The target is a PAS domain-containing protein from Rhizobiaceae.

Target sequence: MKTRTSTEIFRYWQSLCENGRIPSREHLDPGAIRDVLPDVFILEQTDADSGRTMSPRFRLAGTRLCALFVRELRGTGFDTLWSAADMQALNDVTRRVQRAGEPAVIQASGMTGGGERLATELVLLPLTSRSGRLDRIFGSLAPTSRPTWIGAHPLPFLSINHVDFLQRDTPVGDVAVRTTVSRTVTSAQRPTAFHQALSRVMHLSVFDGGKGH

Starting binder sequence: SRSERLREAISKLSRVVDDPSSSSEDVYWAGKELLRFDRFAGLSVSDEELVERLRKLIEKVQERFGGDEDLFEVLFAIYRLLERVERAERQR

The predicted pose of the binder on its target:
């Protein structure tokens, strides 16, 4: 993990995993994560989605997170943050987090209308609701650097660069965390392989005498 | 004014939280008003008394309704407000 936000919320979430059990949403204390709360979100998958493939929705989203996109995210679909090319891969990631109870780390990038690029890191952590179902995701989104232009122009969307799945008991240390973050999905559920290639192709280039569109 | 509506919403929520007969649903409904102020761009609220009121409100909600899933959303909204008011105070 590259950001303090990711490390802090993962450590906090692990502290709630008593006997390896996935924590319930009701066990979260916003006071315990106050310093990173502006970068935090909660996603919700409703019971009406049983047997559906719909993306979860933002139940809440921190102010700094919303400012990156210059819009309120609460009530919107998580997939609306992502390029159309990445929606299937994103949905595969969130389904795996919810069905297998596996934490995920996403390296993603965005580009403003002015051509500014921003590297971001997301963490997606499984939670249960009061029903005991894995239908909540506790997450964060933070840039890996803070250039001075942040917030001047909105990010229209993100593109997936890399996805790692972690274990619930993964040690949070500089070496162990870095090693785990660099792991890729190796099964038929490699959601980022095609999209990583597309991200490289979608990279805006400056050509002599041309304006990018 | 928007500042007056915010203070009124906070006062209403405080009264509901202080009423021992109030349910968590009553608190949720009253706290939902604070979500309307999520867009604090242009909201100039610089008031040390307001900071203290928001901190106290957090304590009361946690003490009385800690662990309620729907009230996490209300607490989150109060923390978002507190962040903005504290930032405005630092800029004085």
């Amino acid at each position: 993990m590259k950001t303090r936000t990711s490390t802090e919320i993962f450590r906090y979430w692990q502290s709630l995993c008593e006997n390896g059990r996935i924590p319930s949403r009701e066990h979260l204390d916003p006071g315990a994560i106050r310093d990173v709360l502006p970068d935090v979100f909660i996603l919700e998958q409703t019971d009406a989605d049983s047997g559906r493939t719909m993306s979860p929705r933002f139940r809440l989203a921190g102010t700094r997170l919303c400012a990156l996109f210059v819009r309120e995210l609460r009530g919107t679909g998580f997939d609306t943050l992502w390029s159309a090319a990445d929606m299937q891969a994103l949905n595969d990631v969130t389904r795996r987090v919810q069905r297998a109870g596996e934490p995920a780390v996403i390296q993603a990038s965005g580009m403003t209308g002015g051509g500014e690029r921003l590297a971001t890191e997301l963490v997606l952590l499984p939670l249960t609701s009061r029903s005991g179902r894995l239908d909540r995701i506790f997450g964060s989104l933070a840039p890996t650097s803070r250039p001075t232009w942040i917030g001047a122009h909105p990010l229209p969307f993100l593109s997936i660069n890399h996805v790692d799945f972690l274990q619930r008991d993964t040690p949070v240390g500089d070496v162990a965390v870095r090693t785990t973050v660099s792991r890729t999905v190796t099964s038929a559920q490699r959601p980022t392989a095609f999209h990583q290639a597309l991200s490289r192709v979608m990279h805006l280039s400056v050509f002599d005498g041309g304006k990018g569109h | 004014s928007r500042s007056e509506r915010l203070r009124e919403a906070i006062s209403k929520l405080s009264r509901v939280v202080d009423d021992p007969s109030s349910s968590s649903e009553d608190v949720y409904w009253a706290g939902k008003e604070l979500l309307r102020f999520d867009r604090f761009a242009g909201l100039s609220v610089s008031d040390e008394e307001l900071v203290e009121r928001l901190r106290k409100l957090i304590e009361k909600v946690q003490e009385r309704f800690g662990g309620d899933e729907d009230l996490f959303e209300v607490l989150f909204a109060i923390y978002r407000l507190l962040e903005r008011v504290e930032r405005a105070e630092r800029q004085r």

All structures and outcomes described here are computed rather than measured, and real binding may differ.

Variant D38L/E69W alters binder D38, a helix 2 residue without lasting target contacts, and loop residue E69, which lies against target R25 and pairs with target R136. It is predicted to destabilize the complex, and no reliable binding mode emerges. Losing an acid between two arginines is a plausible cause, although D38L may contribute.

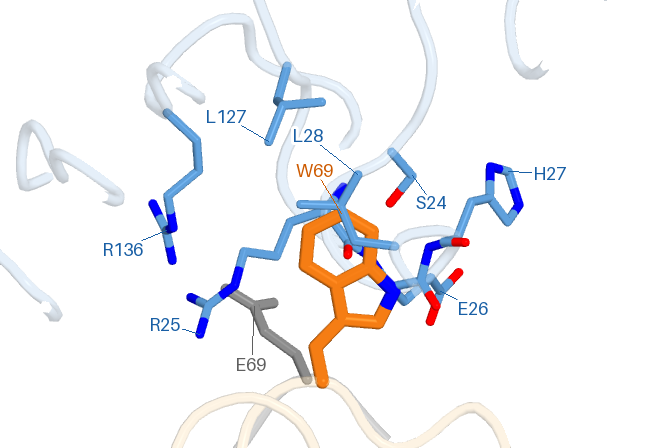
E69W overlaid on the earlier pose near target R25, E26 and R136, with the old side chain gray, the new one orange and target residues blue. Here and below, any dashes link polar atoms that lie close in one sampled model; the text goes by what most predictions agree on, which may be fewer bonds.

In G67A/F72Y, binder loop residue G67 grazes target E26, while F72 in helix 4 rests on target L28, P30, I42 and L60. The pair is predicted to be damaging and leaves the binder's placement uncertain. A hydroxyl may suit this nonpolar patch poorly, or the loop may need glycine's flexibility.

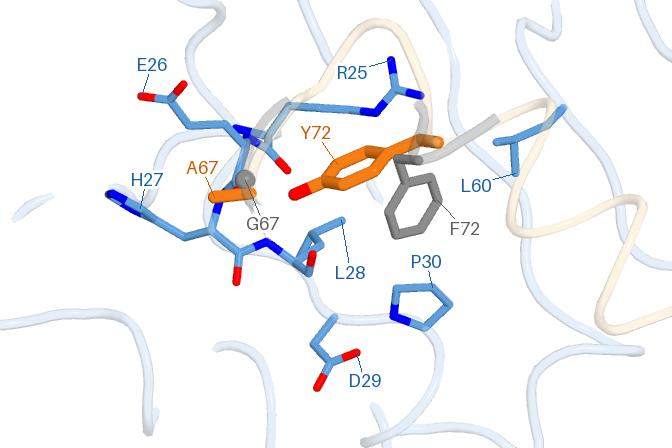
F72Y and G67A overlaid on the earlier pose near target E26, L28, P30 and L60.

F40R/R80Q replaces binder F40, which has no persistent target partner, and helix 4 residue R80, which touches target T63 and pairs with target E72. The edits are predicted to stabilize the complex and enter the parent sequence. R40 finds no regular partner, Q80 only brushes T63, and binder Y79 leaves target L37, so the contacts do not explain the gain.

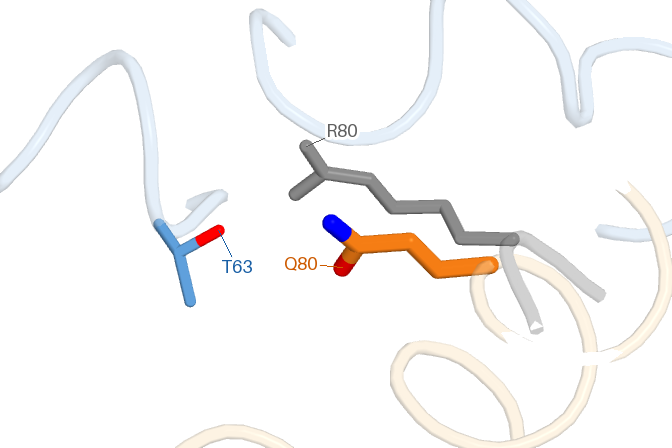
R80Q beside target T63, with the old binder overlaid on the new pose.

Q62R/E73D edits binder Q62 in helix 3, now marginally touching target D29, and E73 in helix 4, which contacts target L60 and pairs with target R74. This variant is predicted to be advantageous and becomes the parent sequence. R62 forms a salt bridge with D29, D73 keeps L60 but pairs with target R25 and R59, and binder Q80 gains a hydrogen bond to target T63. Better charge matching at either edited site could account for the result.

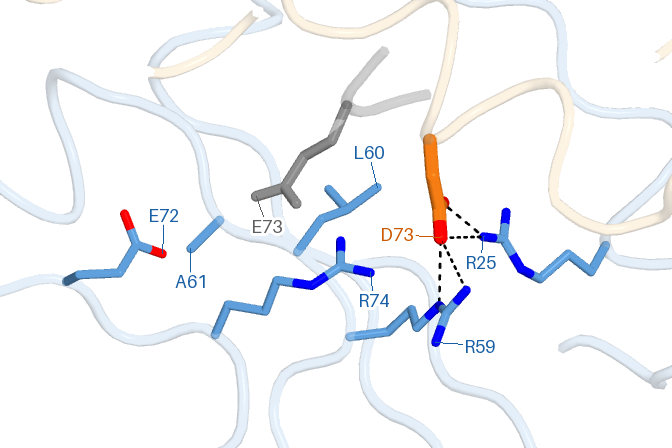
E73D among target R25, R59, L60 and R74.

F72M/L75E changes two binder residues that share target P30, with F72 also touching target L28, D29, I33, I42 and L60. The variant is predicted to destabilize the complex strongly. No dependable pose is found, perhaps because a flexible methionine and a charged glutamate cover this largely nonpolar surface poorly.

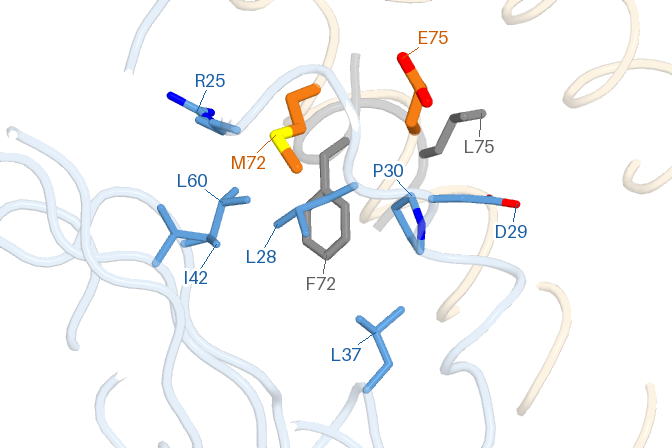
F72M and L75E near target L28, P30, I42 and L60.

Y28F/K32D lies in binder helix 2, where Y28 contacts target L60 and R74, and K32 bonds to the target A61 backbone and pairs with target E72. It is predicted to stabilize the complex strongly, and both edits join the parent sequence. F28 sits against target R59 and L60, and D32 forms a salt bridge with R74. Binder E25 switches from R74 to R59 and binder R36 reaches E72, while binder E69 and D70 lose their salt bridges to target R136 and R59, respectively. An acid facing R74 and a less polar ring beside L60 may both help.

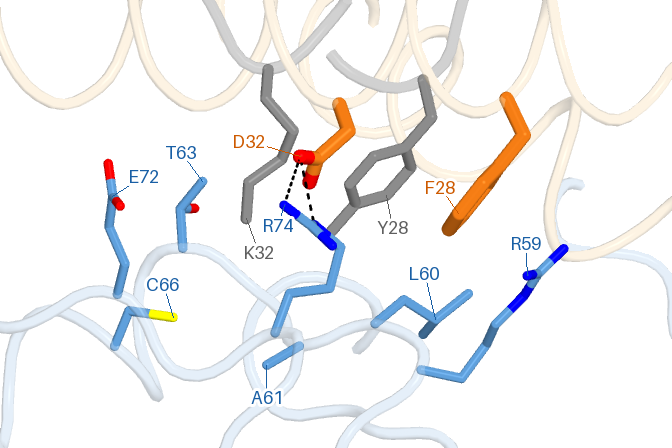
Y28F and K32D near target R59, L60, E72 and R74.

In E69D/E86R, binder E69 contacts target R25, E26 and R130, pairing with R25 and bonding to the R130 backbone, while E86 in helix 4 pairs with target R34. The combination is predicted to be damaging. D69 trades its R25 salt bridge for one with R130 but approaches acidic E26, and R86 faces R34. Either repulsion could be responsible.

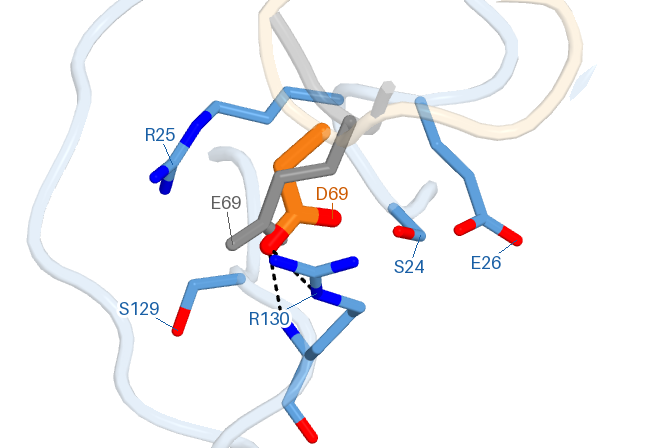
E69D near target R25, E26, S129 and R130.

L75F/Q80L replaces binder L75, on target P30, and Q80, which touches target L37 and hydrogen-bonds to both the side chain and backbone of target T63. It is predicted to be severely damaging. F75 stays on P30 and L80 meets target L37, P38 and G62, but the T63 bonds disappear, as do three helix 2 contacts. Nonpolar contact apparently fails to replace those bonds, though the bulkier F75 may also displace the binder.

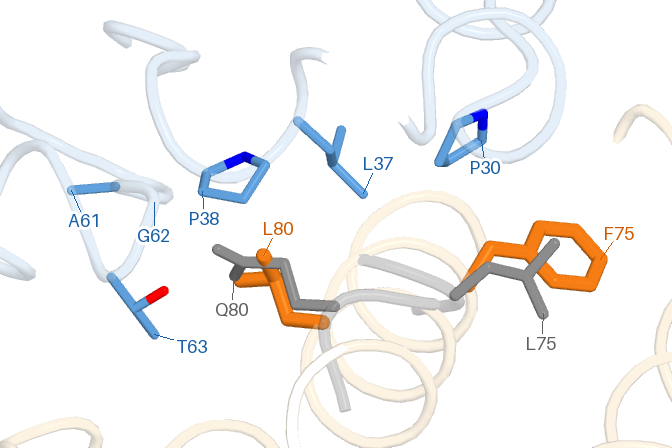
Q80L and L75F near target P30, L37, P38 and T63.

E69R/L75I alters the binder glutamate between target R25 and R130 and the leucine on target P30. A marked destabilization of the complex is predicted, with no trustworthy docking arrangement. Arginine would probably be repelled by its basic neighbors, and β-branched isoleucine may fit the helix less well.

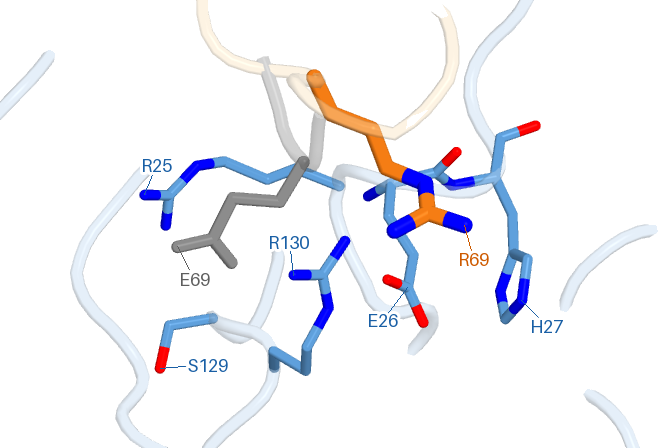
E69R overlaid on the earlier pose near target R25, E26 and R130.

R7K/R39M edits binder R7 in helix 1, which does not engage the target, and R39 in helix 2, which touches target C66 and pairs with target E72. The variant is predicted to be advantageous and is adopted as the parent sequence. K7 remains unengaged, M39 settles against target T63, and binder D70 and D73 gain salt bridges to target R136. Removing a positive charge near this arginine-rich surface may help, although R39M is not tested alone.

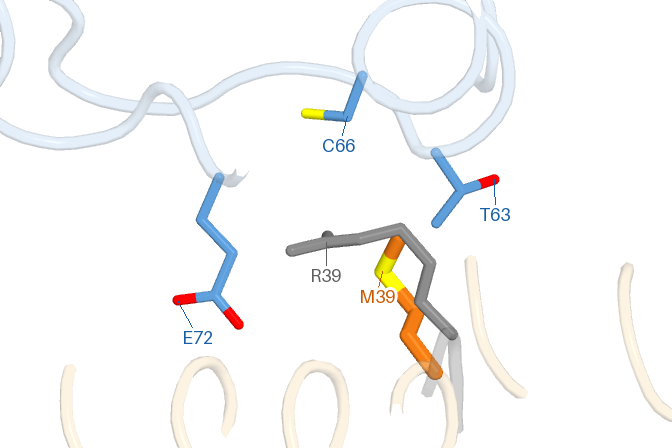
R39M near target T63, C66 and E72.

L71V/R87D changes two binder helix 4 residues: L71, which lacks a consistent target contact, and R87, which lies near the like charge of target R64. It is predicted to destabilize the complex substantially. Neither new residue engages the target, binder E25 and F28 lose target R59, and binder E69 approaches acidic target E44. Valine may disturb the binder's own packing, an effect the interface contacts cannot establish.

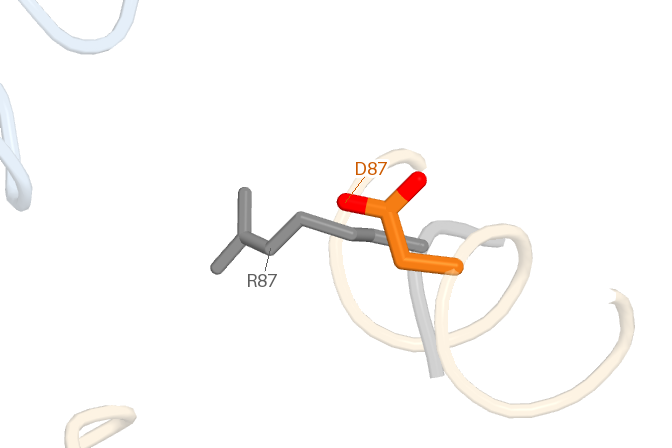
R87D, with no target residue close enough to be drawn.

In D68Y/R84Y, binder loop residue D68 and helix 4 residue R84 only skim target R130 and T63, respectively. The edits are predicted to be damaging. Y68 grazes target E26 and R130, Y84 has no lasting partner, and binder D70 loses its salt bridges to target R25 and R136. The rings add little contact and may unsettle the acidic loop.

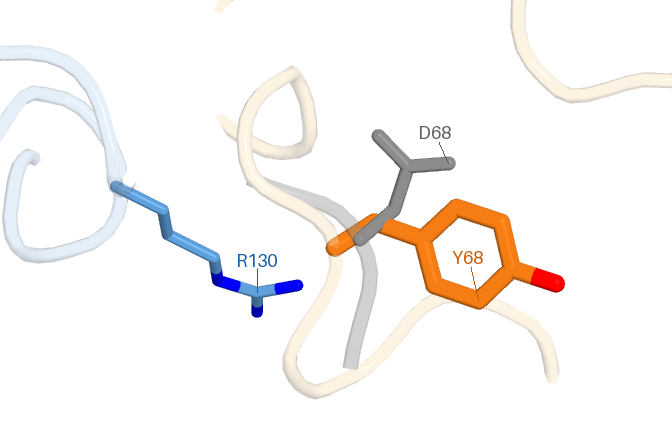
D68Y beside target R130.

E83L/R87D replaces binder E83, in faint contact with target R34 and P38, and R87, near target R64. The pair is predicted to be tolerated without a clear gain, and the parent sequence is kept. L83 lies more fully against R34 and P38, but binder Y79 loses R34, so these changes may cancel. D87 again has no partner, and its apparent tolerance here points toward L71V as the liability in L71V/R87D.

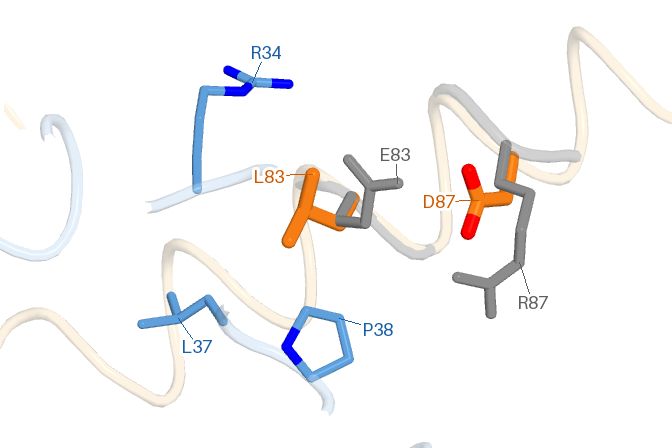
E83L and R87D, with target R34, L37 and P38.

E25Q/R87D combines the same edit near target R64 with replacement of binder E25, a salt-bridge partner of target R59. This variant is predicted to destabilize the complex. Q25 retains a hydrogen bond to R59, and D87 just reaches target P191. Since R87D is tolerated alongside E83L, the lost charge at position 25 is the likelier cause.

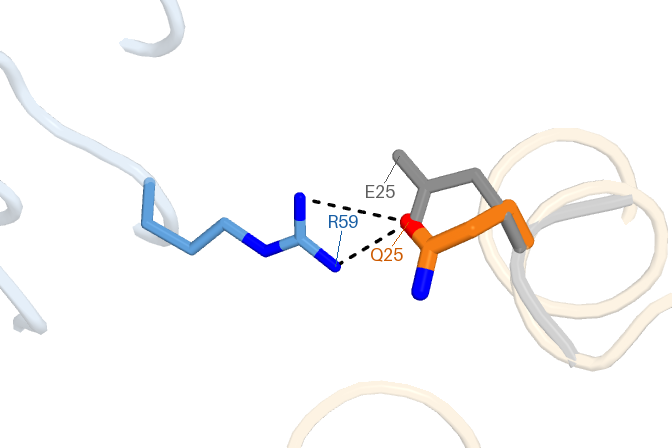
E25Q beside target R59, with the old binder overlaid on the new pose.

L75R/F76Y edits binder L75, on target P30, and F76, which covers target L37, V40, L60, A61 and G62. The predicted effect is highly damaging, and the binder cannot be placed with confidence. Both edits bring polar groups to a nonpolar surface, where burying them is probably costly.

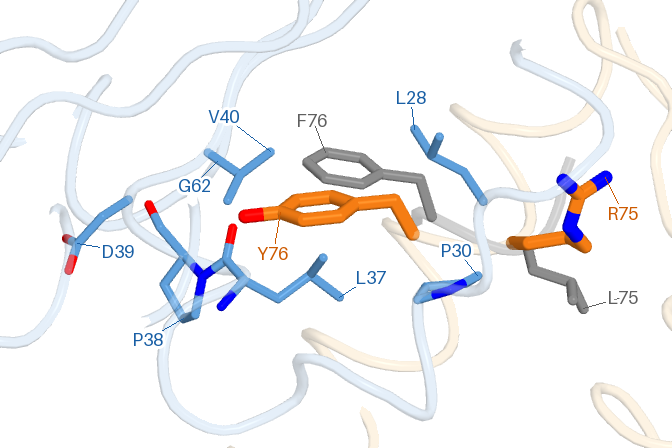
F76Y and L75R overlaid on the earlier pose near target P30, L37, V40 and G62.

In D70M/Y79F, binder D70 pairs with target R25 and R136, and Y79 spans target P30, G31, R34 and L37. The variant is predicted to destabilize the complex. M70 merely brushes target R59, F79 keeps only P30 and G31, and binder E25 loses its R59 salt bridge. Both the missing acid and the reduced ring contact may matter.

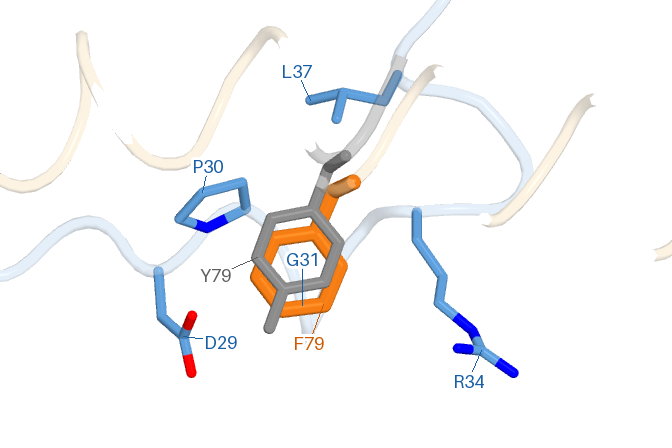
Y79F near target P30, G31, R34 and L37.

R36L/D70L replaces binder R36, which pairs with target E72 while lying near target R74, and D70, the partner of target R25 and R136. It is predicted to be damaging. Both leucines make only glancing contacts, and binder E69 loses its contact with R25 and its bond to the target R130 backbone. As with D70M, a nonpolar residue appears to be a poor substitute for the acid, though the lost R36 salt bridge may share the cost.

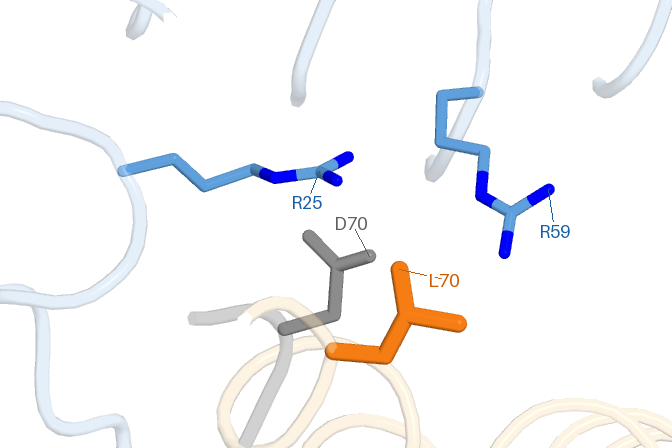
D70L near target R25 and R59, with the old binder overlaid on the new pose.

The best design overall carries R7K/Y28F/K32D/R39M/F40R/Q62R/E73D/R80Q. It is predicted to form a much more stable complex than the starting binder, with a confidently modelled interface.

Final binder sequence: SRSERLKEAISKLSRVVDDPSSSSEDVFWAGDELLRFDMRAGLSVSDEELVERLRKLIEKVRERFGGDEDLFDVLFAIYQLLERVERAERQR

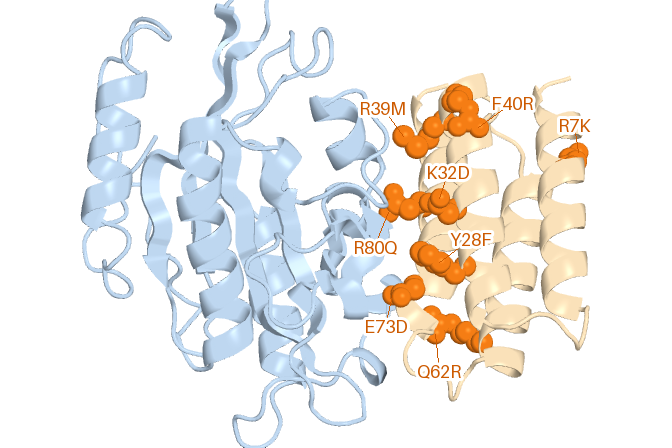
The final complex, with the target pale blue, the binder pale orange and side chains that differ from the start shown as orange spheres.

The predictions favor a nonpolar center on binder helix 4, with F72, L75, F76 and Y79 covering the target surface around P30, L37 and L60, supported by F28 and M39 from helix 2. Around this center they favor acids facing the target's arginines: binder E25 at R59, D32 at R74, E69 and D70 at R25, D70 and D73 at R136, and E86 at R34. Basic residues suit the target's acids, with binder R62 at D29 and R36 and R40 at E72, while binder Q80 supplies hydrogen bonds to target T63. The predictions disfavor added polarity in the center, neutralized or reversed acids, and a nonpolar residue at position 80, and they suggest leaving binder L71 and L75 unchanged. Because every variant pairs two edits, these preferences for individual positions remain inferences.